A minibinder for an HK97 gp10 family phage protein

The target was an HK97 gp10 family phage protein from Cellulosilyticum, or possibly one domain of it. Its site combined an exposed strand with neighbouring helices and loops. All the structures and binding outcomes here came from computation, not from measurement.

Target sequence: MSDITVIINGAVADEIDKMLEHKIERVGQFAENKAKENMQGHNRSGILRASISHDVNDLTTTVGTDVEYAVPFHEGHGSFSGVPFLRDAVYNHVSEIINILKG

Starting binder, 68 residues: MTRSERFAEALREAYAEGSADAAAAALRSYLRKLRILAALRYEGNRPVMVLSLDPEDRPEEPFVLRVQ

The two are predicted to dock like this:
Amino acid sequence: MSDITVIINGAVADEIDKMLEHKIERVGQFAENKAKENMQGHNRSGILRASISHDVNDLTTTVGTDVEYAVPFHEGHGSFSGVPFLRDAVYNHVSEIINILKG
Amino acid sequence: MTRSERFAEALREAYAEGSADAAAAALRSYLRKLRILAALRYEGNRPVMVLSLDPEDRPEEPFVLRVQ
Repeated sequence: MSDITVIINGAVADEIDKMLEHKIERVGQFAENKAKENMQGHNRSGILRASISHDVNDLTTTVGTDVEYAVPFHEGHGSFSGVPFLRDAVYNHVSEIINILKG
Repeated sequence: MTRSERFAEALREAYAEGSADAAAAALRSYLRKLRILAALRYEGNRPVMVLSLDPEDRPEEPFVLRVQ
């Protein structure tokens, strides 16, 4: 009883944390890949597409870009309606993201 | 107590009462309950998609549609 309890309390919690970190890393990479796919066929996509990256901190991943024109490109401006490459990367692939968490 | 520590207690209980099968079932049940919160944020001129596993602290704005 006590030996099993000690093993579960220490090492298992750490293993669970590592499993969750790997899952969120896979989600971040998947969303980055889909955001880059959403850039194909757009005149300015080369530089913006190449700058799309993800980062993981704890149980959070962020997918984004440092290119200064990215917000008006994402949301649109003037007569340009925009290419929401980040939003679509996630909202069009919810089931795939959930499958990463469950697998 | 963290999410992982709560689950470690549940796994310990499943193993102590039963078997490797009970522990595996507890793990599958835990994974099925995981949620991910998604938010699109703007940090200056930079759009950032933020995806968080069901954290104890929820984001203030789980989904934000920015005005174009």

The binder's second strand ran alongside the target's strand, hydrogen bonding to the backbone of the target's Leu59, Thr61 and Val63. Its other strands and two helices lay against the surrounding surface. Every swap was made in the binder, on the best design so far.

The first design changed Arg46 to Leu and Pro47 to Val, and the predicted interaction was essentially unaffected. Leu46 still touched the target's Asp66 but lost arginine's hydrogen bond to its backbone. Val47 kept proline's contacts with the target's Ala70, Val71 and Leu86 and, having the backbone NH that proline lacks, bonded to the target's Thr65. Loss and gain may have cancelled, and neither swap was kept.

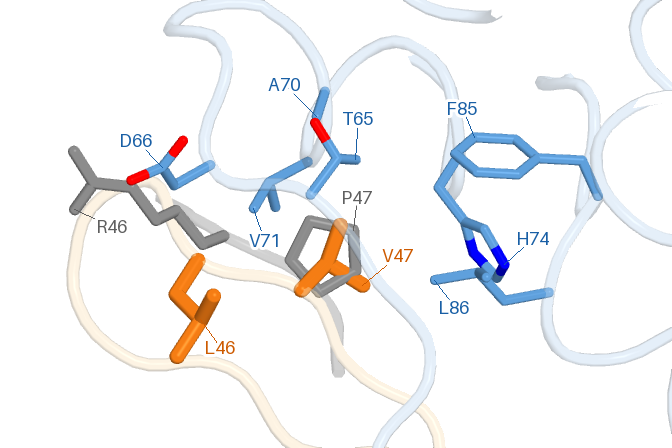
Arg46 to Leu and Pro47 to Val near the target's Thr65, Asp66, Val71 and Leu86, with old side chains gray, new ones orange and target residues blue. Here and below, any dashes link polar atoms that lie close in one sampled model; a bond that most other predictions lack is treated as absent in the text.

With Arg12 to Met and Leu53 to Ala, predicted affinity held. Met12, in the first helix, traded the target's Ile8 for Val12. Ala53 gave up leucine's side-chain contacts with the target's Leu20, Leu59 and Leu101, but touched Ile24 and kept the backbone bond to Leu59. A large side chain seemed dispensable there, at least in this pairing. The starting design remained the best so far.

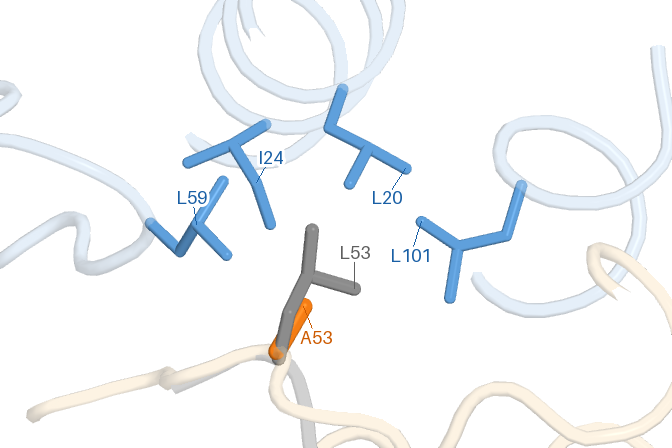
Leu53 to Ala among the target's Leu20, Ile24, Leu59 and Leu101.

When Ile36 to Asp was introduced, the predicted verdict was severe impairment. Ile36, on the binder's first strand, had rested against the target's Ile97 and Leu101, and the variant could not be placed reliably on the target. The likely reason was the cost of taking a charged carboxylate out of water and setting it among hydrocarbon side chains. The swap was dropped.

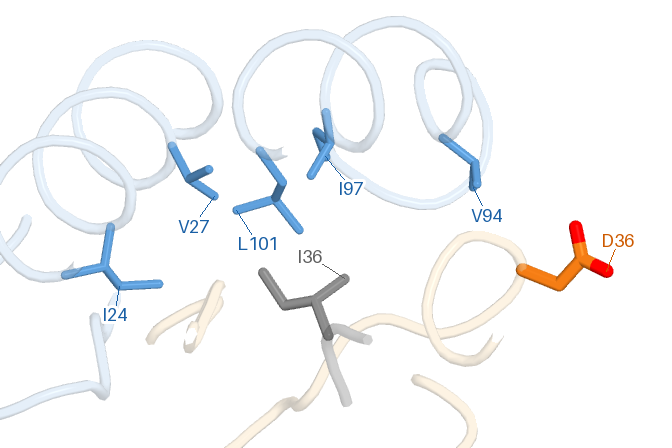
Ile36 to Asp, laid onto the earlier design's pose, by the target's Val27, Ile97 and Leu101.

Against the best design so far, Val50 to Ser ranked about equally for predicted binding. Valine, on the pairing strand, had leaned on the target's Thr62, while serine only grazed the threonines from Thr60 to Thr62. That valine contact apparently contributed little, and the swap was not kept.

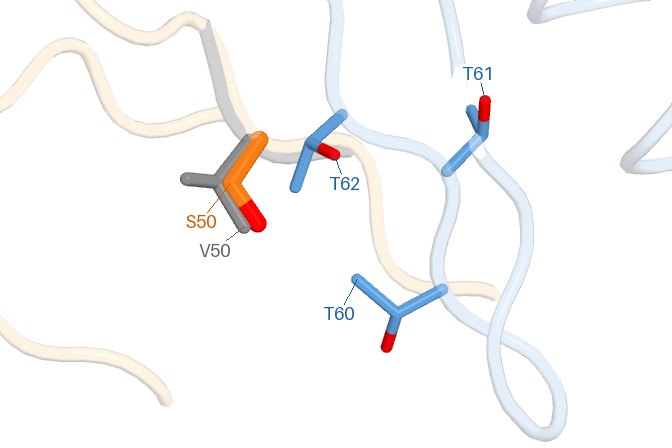
Val50 to Ser opposite the target's Thr60, Thr61 and Thr62.

Together, Leu31 to Glu and Ile36 to Thr badly compromised predicted affinity. No dependable arrangement of the complex emerged. Leu31, in the second helix, had touched the target's Met19, and Ile36 had met the target's Ile97 and Leu101. Both swaps made a greasy contact more polar, so either could have been responsible, and both were discarded.

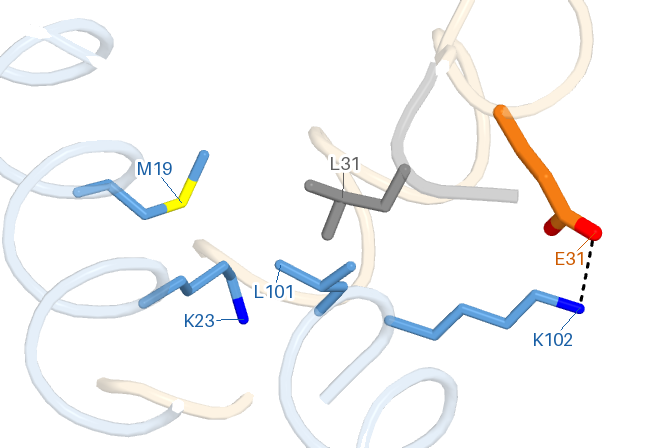
Leu31 to Glu near the target's Met19, Lys23, Leu101 and Lys102.

The design with Met49 to Ile and Arg66 to Lys was predicted to engage the target about as strongly as the best design so far. Ile49 preserved the backbone bond to the target's Val63 and the contacts with Leu86 and Val90, and its side chain touched Val63 in place of Arg87. Another aliphatic residue seemed to serve. Neither residue at binder position 66 held a lasting contact, and the pair was set aside.

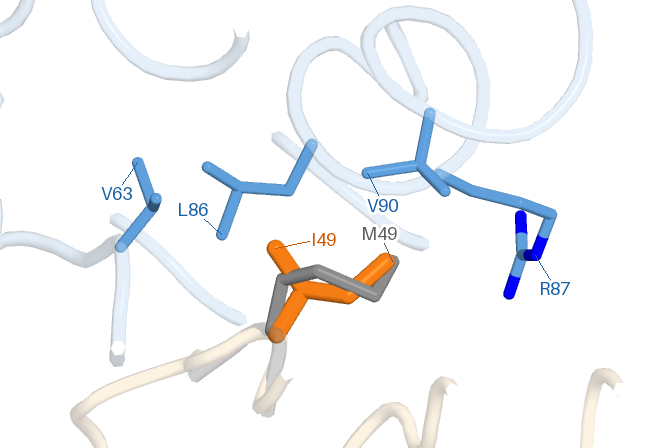
Met49 to Ile beside the target's Val63, Leu86, Arg87 and Val90.

Under Arg12 to Tyr and Leu40 to Gln, the modelled interaction was little changed. Tyr12 kept the contact with the target's Ile8 and added Thr5. On the first strand, Gln40 exchanged leucine's contact with the target's His74 for hydrogen bonds to Glu75 and Arg87. Those charged neighbours may explain why a polar residue was tolerated, but neither swap was carried on.

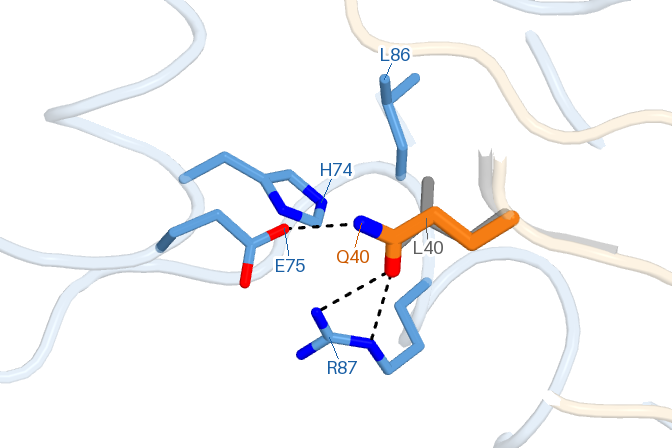
Leu40 to Gln near the target's His74, Glu75 and Arg87.

When Ala16 to Glu and Val48 to Arg went into the binder, predicted affinity rose. Val48 had touched only the target's Thr62. Arginine kept that contact and reached farther, hydrogen bonding to the backbone of the target's Thr65 and forming a salt bridge with Asp66. Binder position 16 had no persistent contact before or after, so arginine was the more plausible cause, although it was never tested alone. Both swaps were carried forward in the new best design so far.

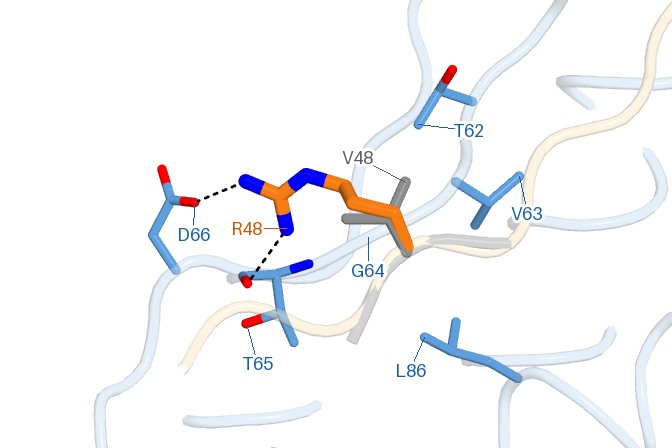
Val48 to Arg along the target's Thr62, Thr65 and Asp66.

For Val50 to Phe, the predicted verdict was no real change. Valine by now only brushed the target's threonines, and the larger ring settled against Thr62. Extra bulk on this fairly polar face of the strand seemed to buy nothing, so valine stayed.

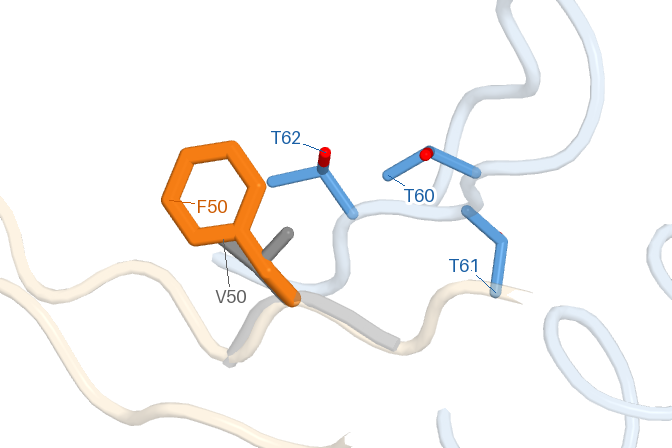
Val50 to Phe opposite the target's Thr60, Thr61 and Thr62.

Tyr42 to Leu ranked level with the best design so far in predicted binding. Tyrosine, on the first strand, had touched the target's Val71 and Glu75 and hydrogen bonded to the latter. Leucine retained only a nonpolar contact with Glu75. The hydrogen bond was perhaps worth little because water could replace it. The swap was not adopted.

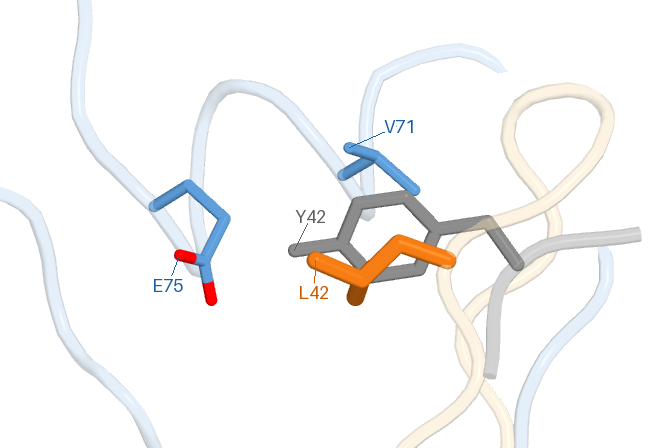
Tyr42 to Leu beside the target's Val71 and Glu75.

The Val67 to Asp swap spared predicted affinity. Valine, near the binder's end, had lain against the target's Leu101 and Lys102. Aspartate touched the target's Ile98 and formed a salt bridge with Lys102. Unlike the aspartate at binder position 36, this one found an opposite charge, which may have offset the lost hydrophobic contact. It was not kept either.

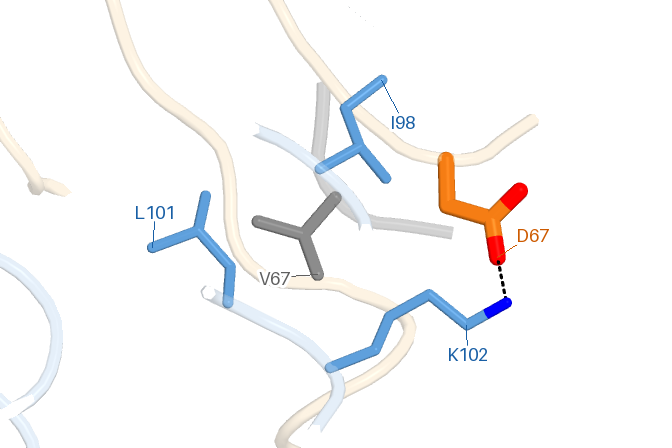
Val67 to Asp near the target's Ile98, Leu101 and Lys102.

With Tyr15 to Leu and Val50 to Ser, the binder was predicted to engage the target less strongly than the best design so far. Ser50 gained a hydrogen bond to the target's Thr62. Leu15 just skimmed the target's Ile8, but tyrosine had held no stable contact in the parent design, so the contacts did not explain the drop. Serine's earlier neutrality cast suspicion on Leu15 without settling the matter, and both were dropped.

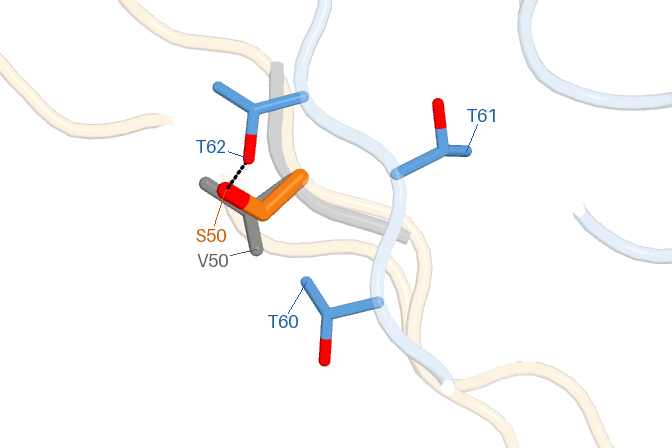
Val50 to Ser facing the target's Thr60, Thr61 and Thr62.

Under Val50 to Ile, the predicted interaction stayed about the same. Like valine, isoleucine made only glancing contact with the target's Thr60, Thr61 and Thr62. Small, branched and aromatic residues had now each been neutral as single swaps, suggesting that this side chain mattered little. Valine remained.

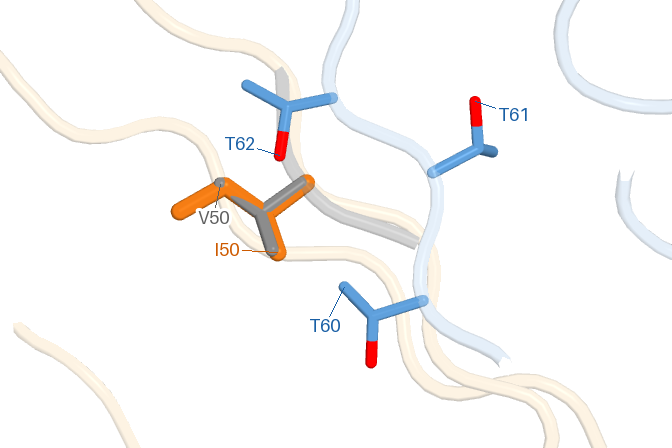
Val50 to Ile next to the target's Thr60, Thr61 and Thr62.

When Met49 to Phe and Phe63 to Met were put in, predicted affinity fell. Phe49 kept methionine's contacts and also reached the target's Tyr91. On the third strand, Phe63 had touched that same tyrosine, whereas Met63 made no lasting contact. Either the rigid ring fitted less well at binder position 49, or it was missed at 63. Neither swap went forward.

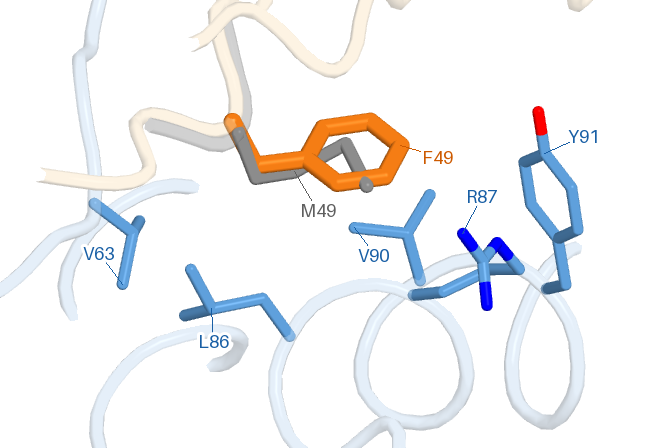
Met49 to Phe among the target's Leu86, Arg87, Val90 and Tyr91.

With Arg12 to Pro and Gln68 to Tyr introduced, the predicted verdict was impairment. Arg12 had touched the target's Thr5 and hydrogen bonded to Asn9, while proline only grazed Ile4 and Val6. Tyr68 lost glutamine's backbone bond to the target's Lys102. The binder shifted, and its Ala8 left the target's Val12 and Ala13. Proline may have distorted the first helix, though its effect was not isolated. The pair was rejected.

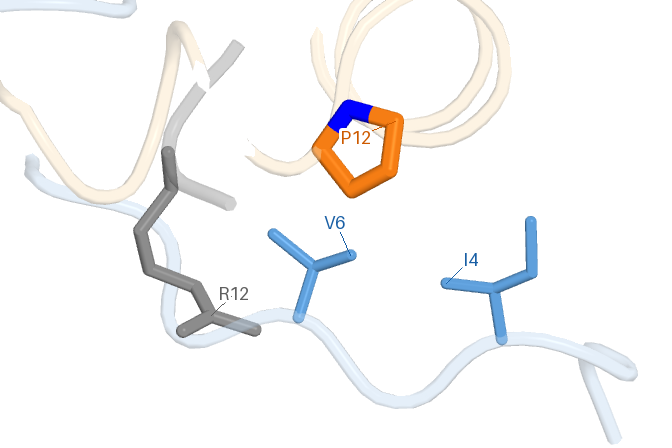
Arg12 to Pro near the target's Ile4 and Val6, with the old binder laid onto the new pose.

Pro47 to Ser ranked below the best design so far for predicted binding. Proline had nestled among the target's Thr65, Ala70, Val71 and Leu86, and serine made only a backbone bond to Thr65. Valine had earlier made that bond while keeping the hydrophobic contacts, in a design that held level. Filling this patch therefore seemed more important than the proline ring itself. Proline stayed.

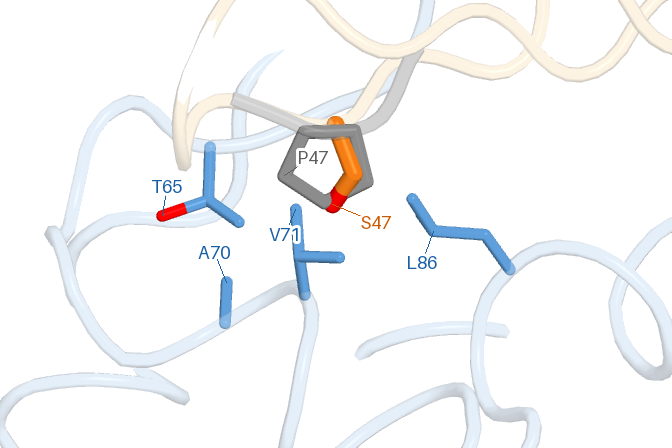
Pro47 to Ser by the target's Thr65, Ala70, Val71 and Leu86.

Arg48 to Val combined with Leu53 to Glu sharply compromised predicted affinity. The modelling gave no trustworthy placement. The first swap removed the residue that had bridged to the target's Asp66, and the second put a charge where leucine had met the target's Leu20 and Leu101. Since the starting design had docked with Val48, glutamate was the likelier cause of so large a loss. Both were discarded.

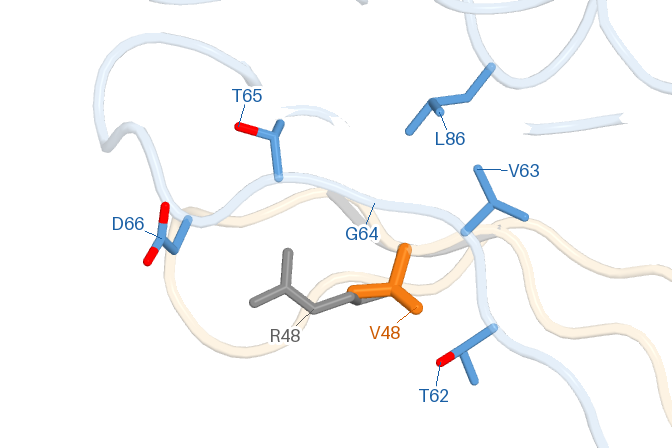
Arg48 to Val along the target's Thr62, Thr65 and Asp66.

The design with Ile36 to Phe and Leu53 to His was predicted to engage the target far less strongly than the best design so far. It too could not be positioned with confidence. Both original residues had touched the target's Leu101, and Leu53 also Leu20. Two rings may have crowded this shared patch, or histidine may have been too polar for it. Neither was retained.

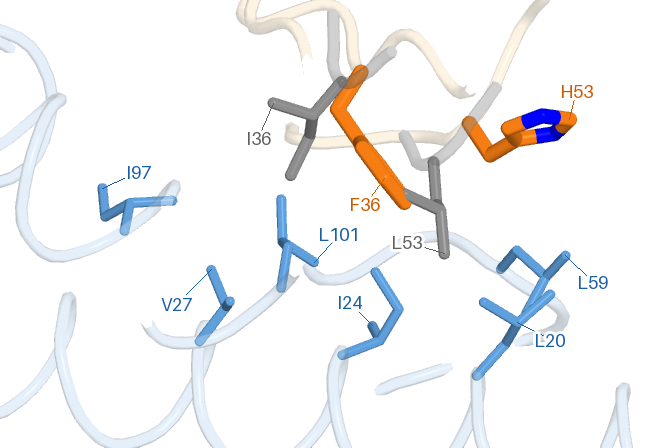
Ile36 to Phe and Leu53 to His among the target's Leu20, Val27, Ile97 and Leu101.

Under Leu65 to Ile, the predicted interaction was favoured. Leucine, on the third strand, had touched only the target's Val94, and isoleucine added Ile97 and Ile98. The binder's Ile36 also gained the target's Val27, while its Leu53 lost the target's Leu101. Isoleucine branches close to the backbone and suits strands, so it probably presented a better-fitting shape to this hydrophobic helix face. The swap was kept.

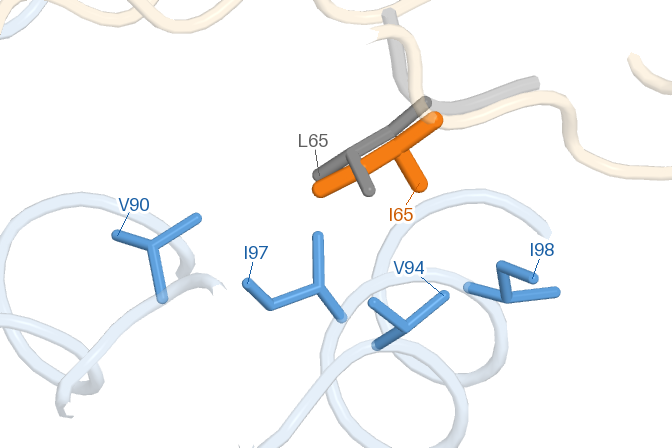
Leu65 to Ile against the target's Val94, Ile97 and Ile98.

That design was the best overall. It carried Ala16 to Glu, Val48 to Arg and Leu65 to Ile, had a confidently modelled interface, and ranked far above the start in predicted binding.

Final binder: MTRSERFAEALREAYEEGSADAAAAALRSYLRKLRILAALRYEGNRPRMVLSLDPEDRPEEPFVIRVQ

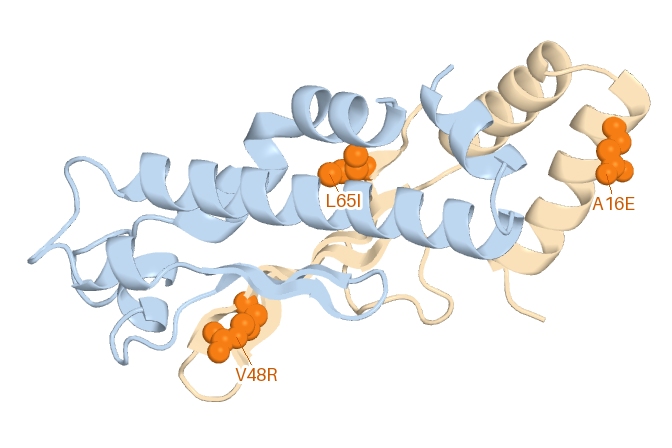
The whole final complex, with the target pale blue, the binder pale orange and side chains that differ from the start as orange spheres.

For this target, the predictions favoured a strand paired through binder positions 49, 51 and 53, supported by well-fitted nonpolar side chains. They favoured isoleucine at 36, by the target's Val27 and Leu101, and at 65, against the target's Val94, Ile97 and Ile98. Position 47 appeared to need proline or valine for the patch around the target's Val71 and Leu86. Less certainly, since the evidence came from paired swaps, they favoured arginine at 48 to reach the target's Asp66, methionine or isoleucine at 49, leucine or alanine at 53, and retaining Phe63 beside the target's Tyr91.

Binder positions 40, 42, 50 and 67 looked permissive. The clearest things to avoid were aspartate at 36 and serine at 47. Paired swaps also argued for caution with polar or aromatic residues at 36 and 53, a charge at 31, proline within the first helix, and leucine in place of Tyr15.